# Mutating a minibinder against a DUF427 domain-containing protein

The target is a protein containing DUF427, a domain of unknown function. The binding site combines exposed strands with neighbouring loops, and the binder is a 93-residue miniprotein. Every structure here is a prediction, and every verdict on binding is computed from those models rather than measured.

Target sequence: MTTPASHPKTTGTSGGHRVDVERGAQHVTVTIDGRVVAESTRPLLVHETGLPVRYYLPPEDVDLTLFEPTDTHTICPFKGEAAYWTYRGQAGEGAEPRPDVVWAYPQPIEKVSEIKDHLSFYDEVAKIDVAE

Starting binder: GDDDDDRDFVLIVRIRGDEVTAYVIDLDDGDVYRFGFADSAVDELLEIIREGDDEEEIIEEFLRLIRRDARFLDKDSRDFFELPRDRFRFVHP

In silico complex, binder last:
């Protein structure tokens, strides 16, 4: 199954779709094009019914100098409005840009308020390594 | 078989400048249905999220707004609303 914008997930839910946020202690390392762009031991684990867990990292654990904000925004019915960043690498390197590979929710809905400003990565582009 | 009665969809709205587009993405076959809004719809979409009691209600209100106010951007976009509604399951990207 190929999805252009999202990860497949298949189990239906009795009692409705849920988004649950868990504070983790896993060691998460995010790599783009062979460069570590983020490293955290304070991930938020976002559990959604029928989907793999997603890791949201505190912004201070991400090297945002490697990224450029874009004017792309999305509205997710379950979390609110997201803002996006493109990976550029270090200034002057001429690295191939990876558009809109990072997102965050500056003003998430109340139910998931904990994820405010935490960054999550598109795992088709970013390699996400998680150690318990 | 392959004709599972429950089909997984993603609903997401993208904003770029003044361009507001709702996407409904069929995860089973990759079909994408596109619906255009005026940029003034953004505040109403956010209010639906803020006031909704659960995620399924929010999705239904988004779909109602799409049907009421959106422009169908592709010839196939009207076909989305002809699909059996009781078989939709929306998942989050």
């Amino acid at each position: 199954m190929t999805t252009p914008a999202s990860h497949p997930k298949t189990t239906g839910t009795s009692g409705g779709h849920r988004v649950d946020v868990e504070r983790g202690a896993q060691h998460v390392t995010v790599t783009i094009d062979g460069r570590v762009v983020a490293e955290s031991t304070r991930p938020l684990l976002v559990h959604e019914t029928g989907l793999p867990v997603r890791y949201y990292l505190p912004p201070e654990d991400v090297d945002l100098t490697l990224f450029e904000p874009t004017d792309t925004h999305t509205i997710c019915p379950f979390k609110g409005e997201a803002a996006y960043w493109t990976y550029r690498g270090q200034a002057g390197e001429g690295a191939e840009p990876r558009p809109d590979v990072v997102w965050a929710y500056p003003q998430p809905i109340e139910k998931v308020s904990e994820i405010k400003d935490h960054l999550s990565f598109y795992d088709e582009v970013a390699k996400i390594d998680v150690a318990e | 078989g392959d004709d599972d009665d429950d089909r997984d969809f993603v609903l997401i709205v993208r904003i770029r400048g003044d361009e507001v587009t709702a996407y409904v993405i069929d995860l089973d076959d990759g079909d994408v249905y596109r619906f255009g809004f005026a940029d003034s719809a953004v505040d109403e979409l956010l209010e639906i999220i803020r006031e909704g009691d659960d995620e399924e209600e929010i999705i239904e209100e988004f779909l109602r707004l799409i049907r009421r106010d959106a422009r169908f951007l592709d010839k196939d976009s009207r076909d989305f609303f002809e699909l059996p509604r009781d078989r939709f399951r929306f998942v989050h990207p």

Initially, binder Val13 and Ile15 form backbone hydrogen bonds with target Ile75 and His73, while binder Ile58, Ile59 and Phe62 gather around target Pro77. All mutations are in the binder. Each mutant is built from and compared with the working design, the best so far.

## Trp88, His89 and Lys90

What comes of tryptophan in place of Phe88, histidine in place of Arg89 and lysine in place of Phe90?

Result: Predicted affinity increases, and this becomes the working design. The binder shifts, and loop position 88, previously without steady contact, meets target Leu51. His89 trades target Thr10 for Pro52 and a backbone hydrogen bond to Arg54. Lys90 forms a salt bridge with target Asp123, where phenylalanine only grazed the surface elsewhere. Any of the three could contribute.

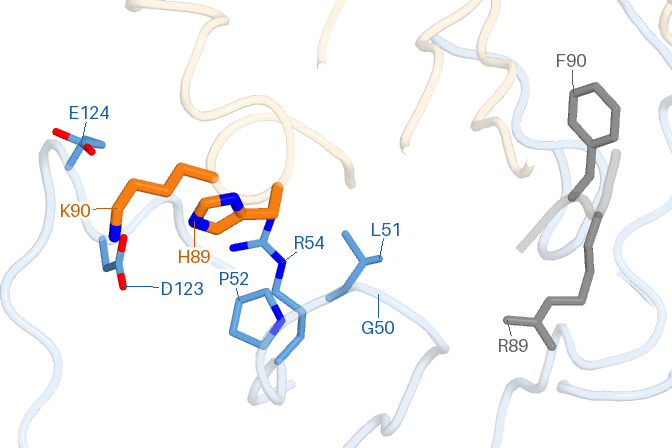
His89 and Lys90 near target Pro52, Arg54 and Asp123, with old side chains gray, new ones orange and target residues blue. In every panel, a dashed line is a polar contact in that particular model; a bond that most other predictions lack is treated as absent in the text.

## Leu12, Asp46 and Leu55

How does leucine in place of Ile12 and Glu55, with aspartate in place of Leu46, fare?

Result: Predicted affinity is much lower. Strand position 12 still touches target Thr74. Helix residue Asp46 loses contact with target Ile75 and sets a negative charge beside target Glu81. Leu55 gains hydrophobic contacts but forfeits a salt bridge to target Lys111. Both charge changes plausibly hurt.

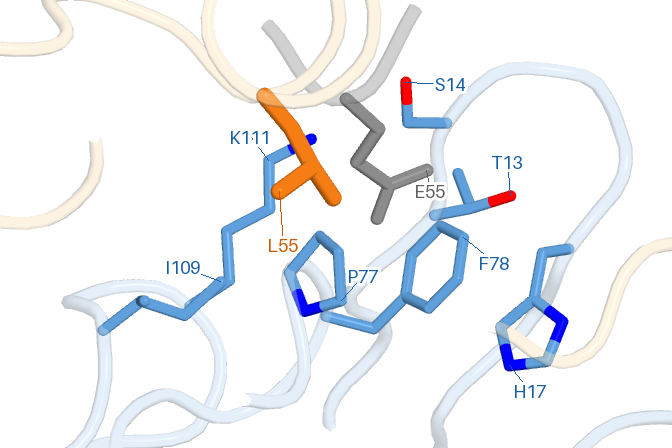
Leucine in place of Glu55, near target Phe78 and Lys111.

## Tyr46 and Tyr67

What about tyrosine in place of both Leu46 and Arg67?

Result: The mutant underperforms badly in silico. Tyr46 keeps leucine's contacts and adds a hydrogen bond to target Glu81, while Tyr67 newly reaches target Pro4. However, the binder moves, and its Ile15 and Leu45 lose packing against the target strand, perhaps to accommodate the larger rings.

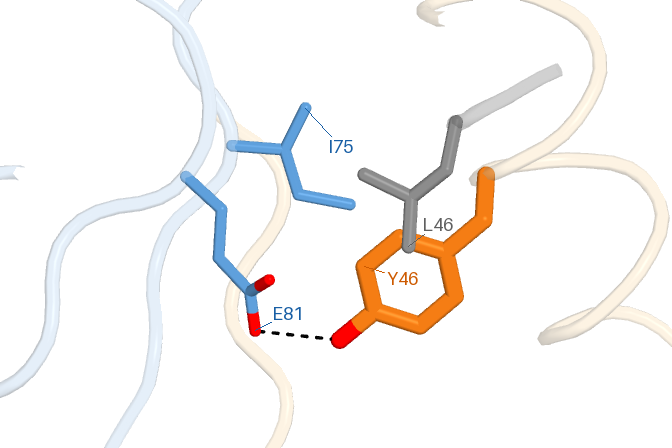
Tyrosine in place of Leu46, beside target Ile75 and Glu81.

## Gln14, His33 and Ala72

What follows from glutamine in place of Arg14, histidine in place of Tyr33 and alanine in place of Phe72?

Result: Predicted affinity decreases sharply, and no reliable pose emerges. Of these strand residues, only Arg14 had a steady contact, with target Thr74. The two aromatics may support the binder's own fold.

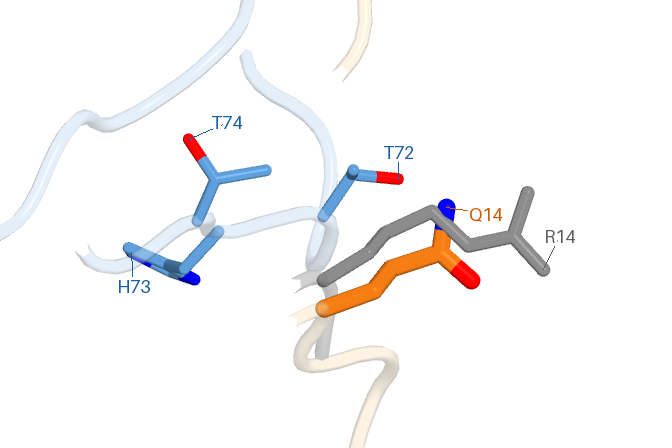
Position 14, mutated to glutamine, by target Thr72, His73 and Thr74.

## Asp13, Glu24 and Gln56

How do aspartate in place of Val13, glutamate in place of Val24 and glutamine in place of Glu56 perform?

Result: They are predicted to destabilize the complex severely, leaving its arrangement uncertain. Val13 paired with target Ile75, whereas the others had little or no contact. Aspartate favors strands much less than valine and may disrupt that pairing.

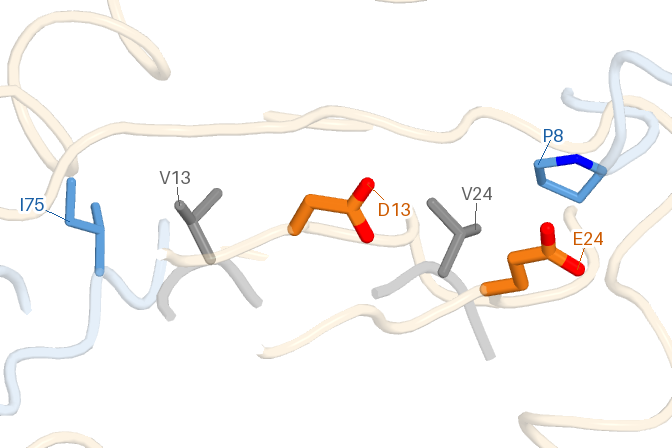
Asp13 and Glu24 overlaid on the earlier pose, with target Pro8 and Ile75.

## Gln46 and Val70

What happens with glutamine in place of Leu46 and valine in place of Ala70?

Result: Predicted affinity is far lower. Gln46 hydrogen-bonds to target Glu81 but gives up leucine's packing on Ile75, and loop position 70 stays out of steady contact. A polar bond seems a poor substitute for leucine's hydrophobic fit.

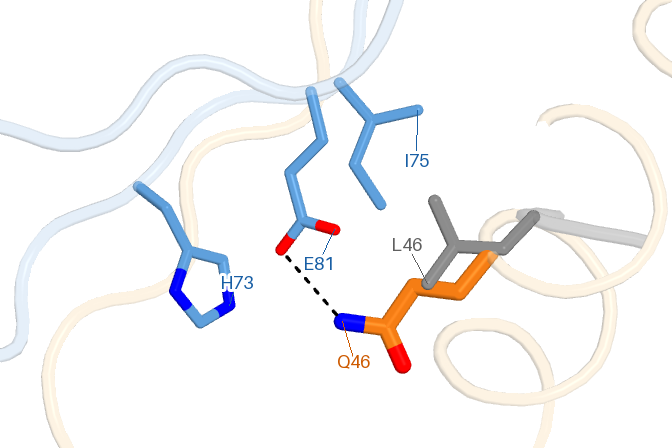
Glutamine in place of Leu46, near target Ile75 and Glu81.

## Glu16 and Val67

What do glutamate in place of Arg16 and valine in place of Arg67 do?

Result: The pair is predicted to diminish binding. Strand residue Arg16 had a hydrogen bond to target Thr72 and a salt bridge to Asp100; glutamate loses both and probably repels that aspartate. Binder Arg14 takes over the bridge, perhaps softening the loss. Neither residue at 67 makes steady contact.

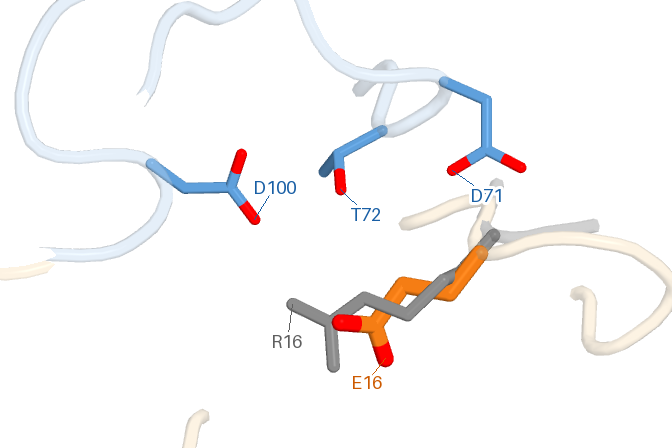
Glutamate in place of Arg16, near target Thr72 and Asp100.

## Leu58 and Leu87

How does leucine in place of both Ile58 and Arg87 compare?

Result: This mutant strongly underperforms in silico, with no dependable placement. Helix residue Ile58 rested on target Pro77, and loop residue Arg87 paired with target Glu124. Altered shape or lost charge could be responsible.

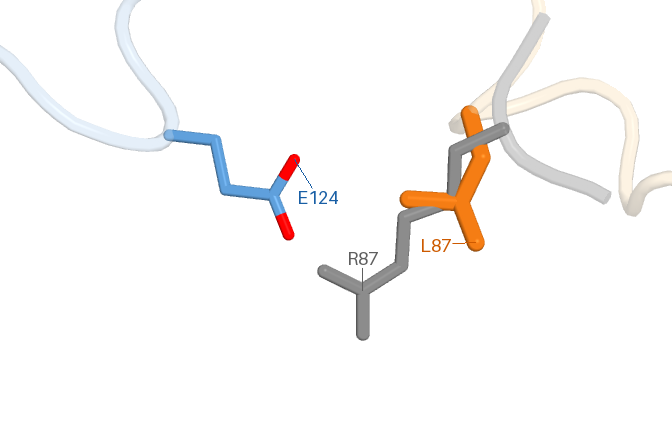
Position 87, mutated to leucine, by target Glu124.

## Tyr63, Tyr91 and Phe93

What comes of tyrosine in place of Leu63 and Val91, with phenylalanine in place of Pro93?

Result: Predicted affinity decreases greatly, and the pose is unresolved. Leu63 had no steady contact, but Val91's backbone bonded to target Tyr122, and Pro93's to Tyr56, Trp103 and Tyr105. Large rings may not fit this closely held tail.

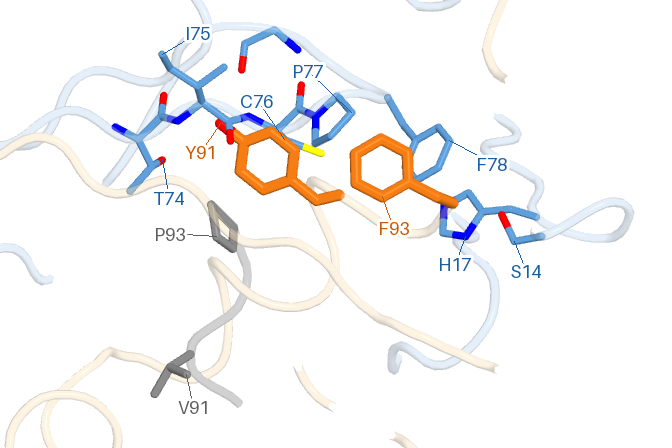
Tyr91 and Phe93 overlaid on the earlier pose, with target residues including Ile75, Pro77 and Phe78.

## Gln9, His33 and Ile63

What about glutamine in place of Phe9, histidine in place of Tyr33 and isoleucine in place of Leu63?

Result: Binding is predicted to diminish substantially. Strand residue Phe9 lay against target Gly12, whereas glutamine only brushes His17 and Phe78 as the binder shifts. Positions 33 and 63 remain without steady contact, so losing the ring's flat packing surface is one plausible cause.

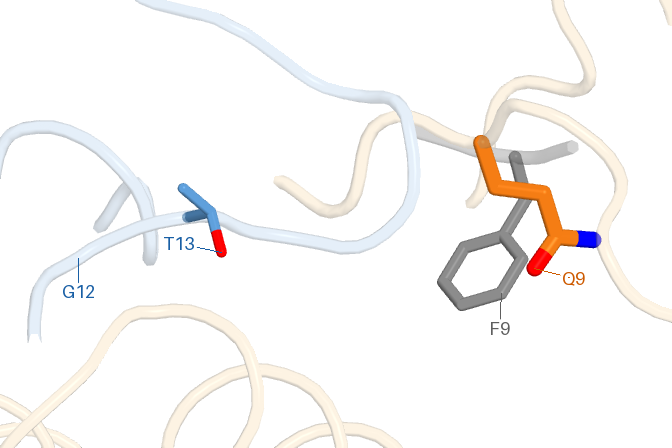
Glutamine in place of Phe9, near target Gly12 and Thr13.

## Leu13, Leu49 and Leu72

How does leucine in place of Val13, Ile49 and Phe72 fare?

Result: Predicted affinity is much lower, with no trustworthy pose. Val13 paired with target Ile75, Ile49 touched target Ile109, and Phe72 had no steady partner. All three positions stay hydrophobic, suggesting that shape matters too.

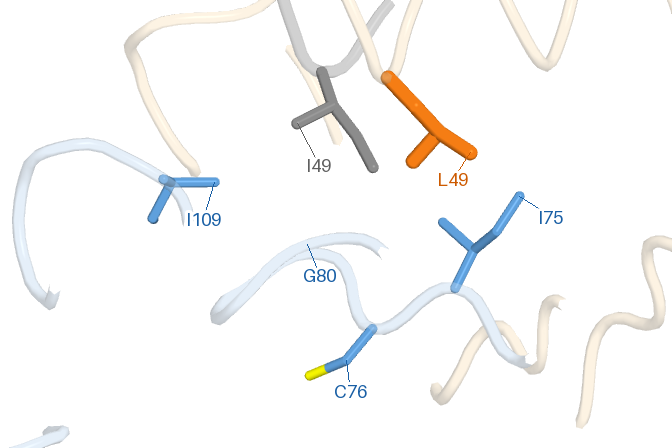
Leu49 overlaid on the earlier pose, near target Ile75 and Ile109.

## Ala7 and Asn72

What follows from alanine in place of Arg7 and asparagine in place of Phe72?

Result: The complex is predicted to be greatly destabilized, and the binder finds no clear position. Neither original residue steadily touched the target, so contacts do not explain this.

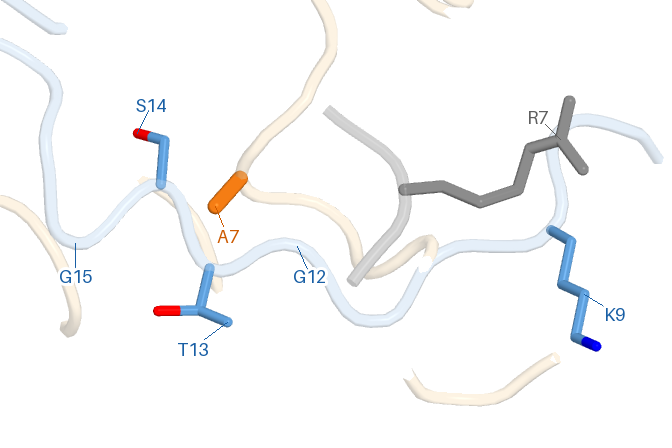
Ala7 overlaid on the earlier pose, near target Lys9 and Gly12.

## Ile35, Phe55 and Gly93

What do isoleucine in place of Phe35, phenylalanine in place of Glu55 and glycine in place of Pro93 do?

Result: Predicted affinity decreases steeply, without a credible pose. Phe35 had no steady contact. Phe55 cannot keep the salt bridge to target Lys111, and glycine lacks the ring that rested on target Trp103; either could matter.

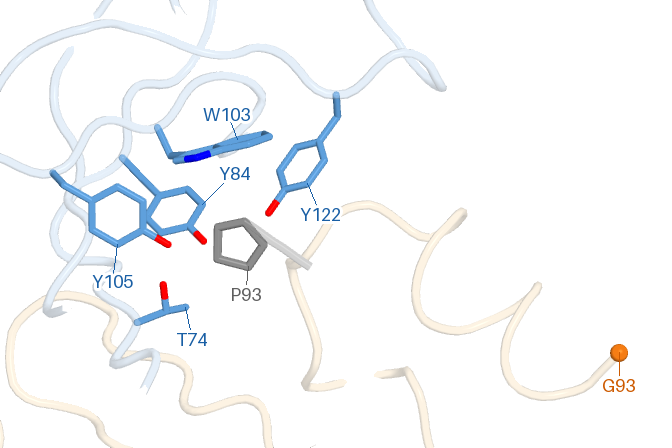
Gly93 overlaid on the earlier pose, near target Trp103 and Tyr105.

## Thr16 and Tyr72

How do threonine in place of Arg16 and tyrosine in place of Phe72 perform?

Result: They underperform by a wide margin in silico. Short, neutral threonine only skims target Asp71 and Thr72, losing arginine's hydrogen bond and its salt bridge to target Asp100. Position 72 still lacks steady contact but may share the blame.

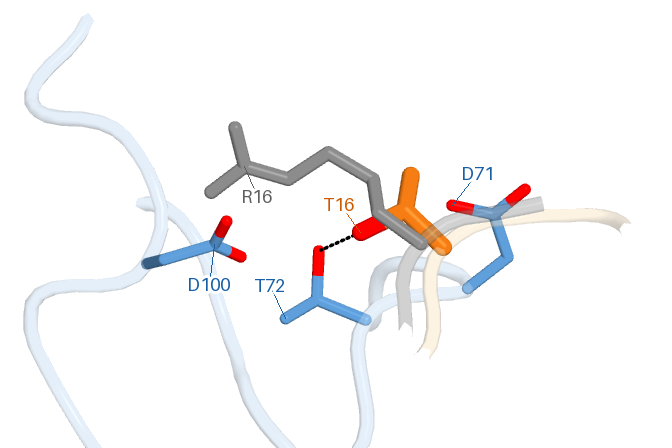
Threonine in place of Arg16, near target Thr72 and Asp100.

## Glu7 and Lys93

What happens with glutamate in place of Arg7 and lysine in place of Pro93?

Result: Predicted affinity is far lower, and the docking is uncertain. Arg7 had no steady partner, while flexible, charged lysine may be a poor match for proline's seat on target Trp103.

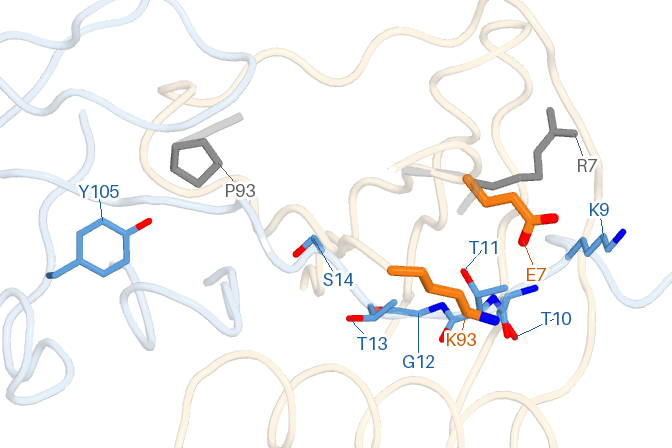
Glu7 and Lys93 overlaid on the earlier pose, with target Lys9 and Tyr105.

## Arg10 and Val49

What comes of arginine in place of Val10 and valine in place of Ile49?

Result: The pair is predicted to boost binding, and this mutant becomes the working design. Strand position 10, formerly without steady contact, now packs against and hydrogen-bonds to target His17. The smaller Val49 touches target Pro77 instead of Ile109. Arginine's reach, valine's fit or both may outweigh binder Arg87's lost salt bridge.

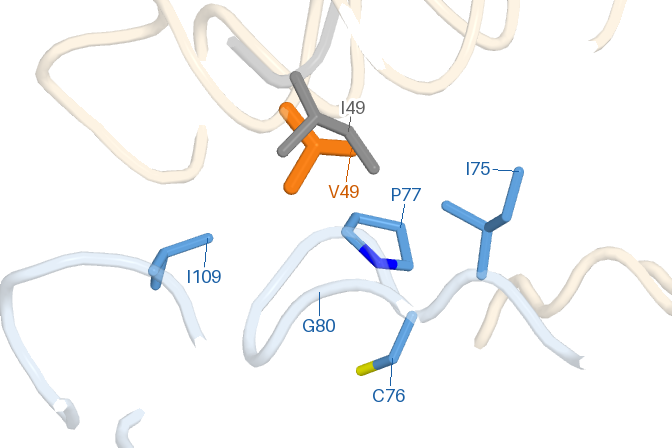
Valine in place of Ile49, near target Pro77 and Ile109.

## Leu55, Tyr60 and His72

What about leucine in place of Glu55, tyrosine in place of Glu60 and histidine in place of Phe72?

Result: Predicted affinity decreases sharply, with no settled pose. Glu60 and Phe72 only grazed the target. Losing Glu55's salt bridge to target Lys111 is again a suspect, as is disturbing the fold at 72.

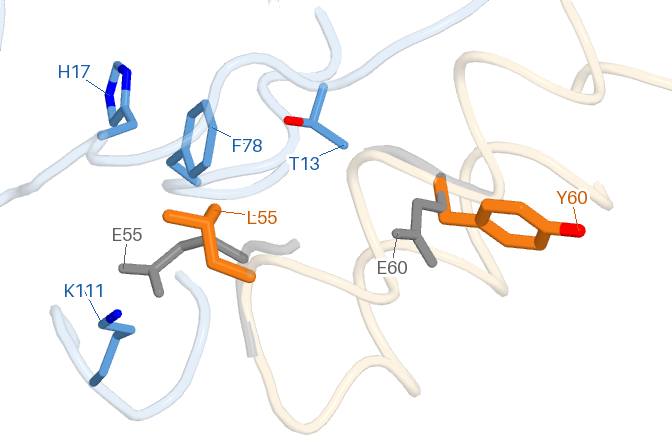
Leu55 and Tyr60 overlaid on the earlier pose, near target Thr13, Phe78 and Lys111.

## Leu8 and Pro36

How do leucine in place of Asp8 and proline in place of Gly36 compare?

Result: Predicted affinity is lower. Loop position 8 gains contact with target Thr49, while strand position 36 gains none. In the shifted pose, binder Arg10 loses its packing on target His17 and approaches the like-charged Lys79, which may cost more than leucine adds.

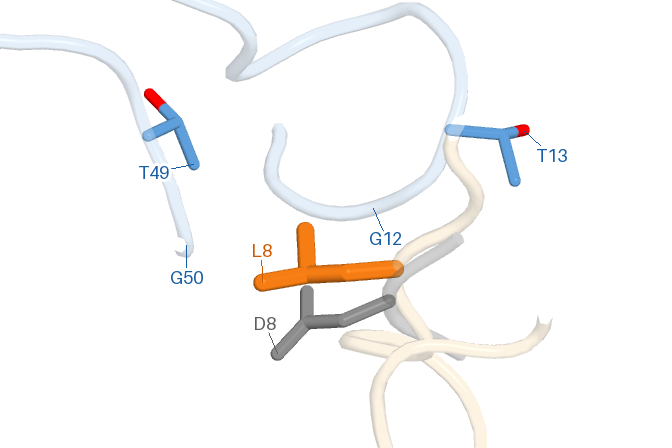
Leucine in place of Asp8, near target Thr49 and Gly50.

## Arg72 and Asp93

What follows from arginine in place of Phe72 and aspartate in place of Pro93?

Result: The mutant is predicted to destabilize the complex greatly. Arg72 loses a faint contact with target Ala5, and Asp93 loses proline's hold on target Trp103 and Tyr105. Binder Arg10's hydrogen bond also disappears, suggesting that the disturbance spreads.

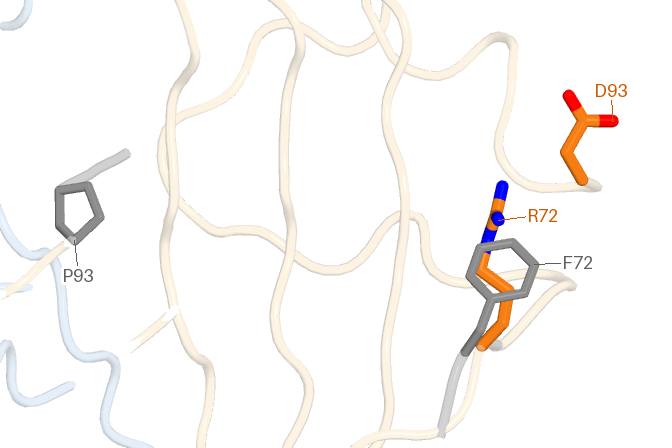
Arg72 and Asp93, with the old binder overlaid on the new pose and no target residue close enough to draw.

## The final design

The best design carries Arg10, Val49, Trp88, His89 and Lys90. Its predicted affinity is far higher than the starting binder's, and its interface is modelled with confidence.

Final binder: GDDDDDRDFRLIVRIRGDEVTAYVIDLDDGDVYRFGFADSAVDELLEIVREGDDEEEIIEEFLRLIRRDARFLDKDSRDFFELPRDRWHKVHP

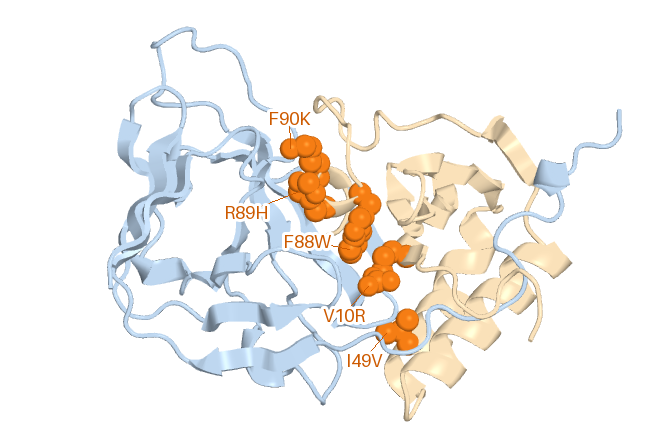
The final complex, with the target pale blue, the binder pale orange and the mutated side chains as orange spheres.

## What this target wants

The predictions favor a binder strand that pairs through Val13 and Ile15 with target Ile75 and His73. Around it sit hydrophobic side chains of suitable shape: Leu46 on target Ile75, and Val49, Ile58, Ile59 and Phe62 on target Pro77. Binder Phe9 lies along target Gly12 to Ser14.

Charged binder residues are favored where they find partners: Arg16 with target Asp100, Glu55 with target Lys111, Lys90 with target Glu124 in the final model, and Arg10 hydrogen-bonded to target His17. In the binder's tail, Trp88 covers target Leu51, His89 bonds through its backbone to target Arg54, and Pro93 rests on target Trp103.

The models argue against polar or bulky replacements for Leu46, removing the charges at 16 and 55, and replacing Val13 or Pro93. Every mutant lacking Phe72 also fares much worse in silico, although that residue hardly meets the target. Because mutations always come in groups, these preferences remain inferences.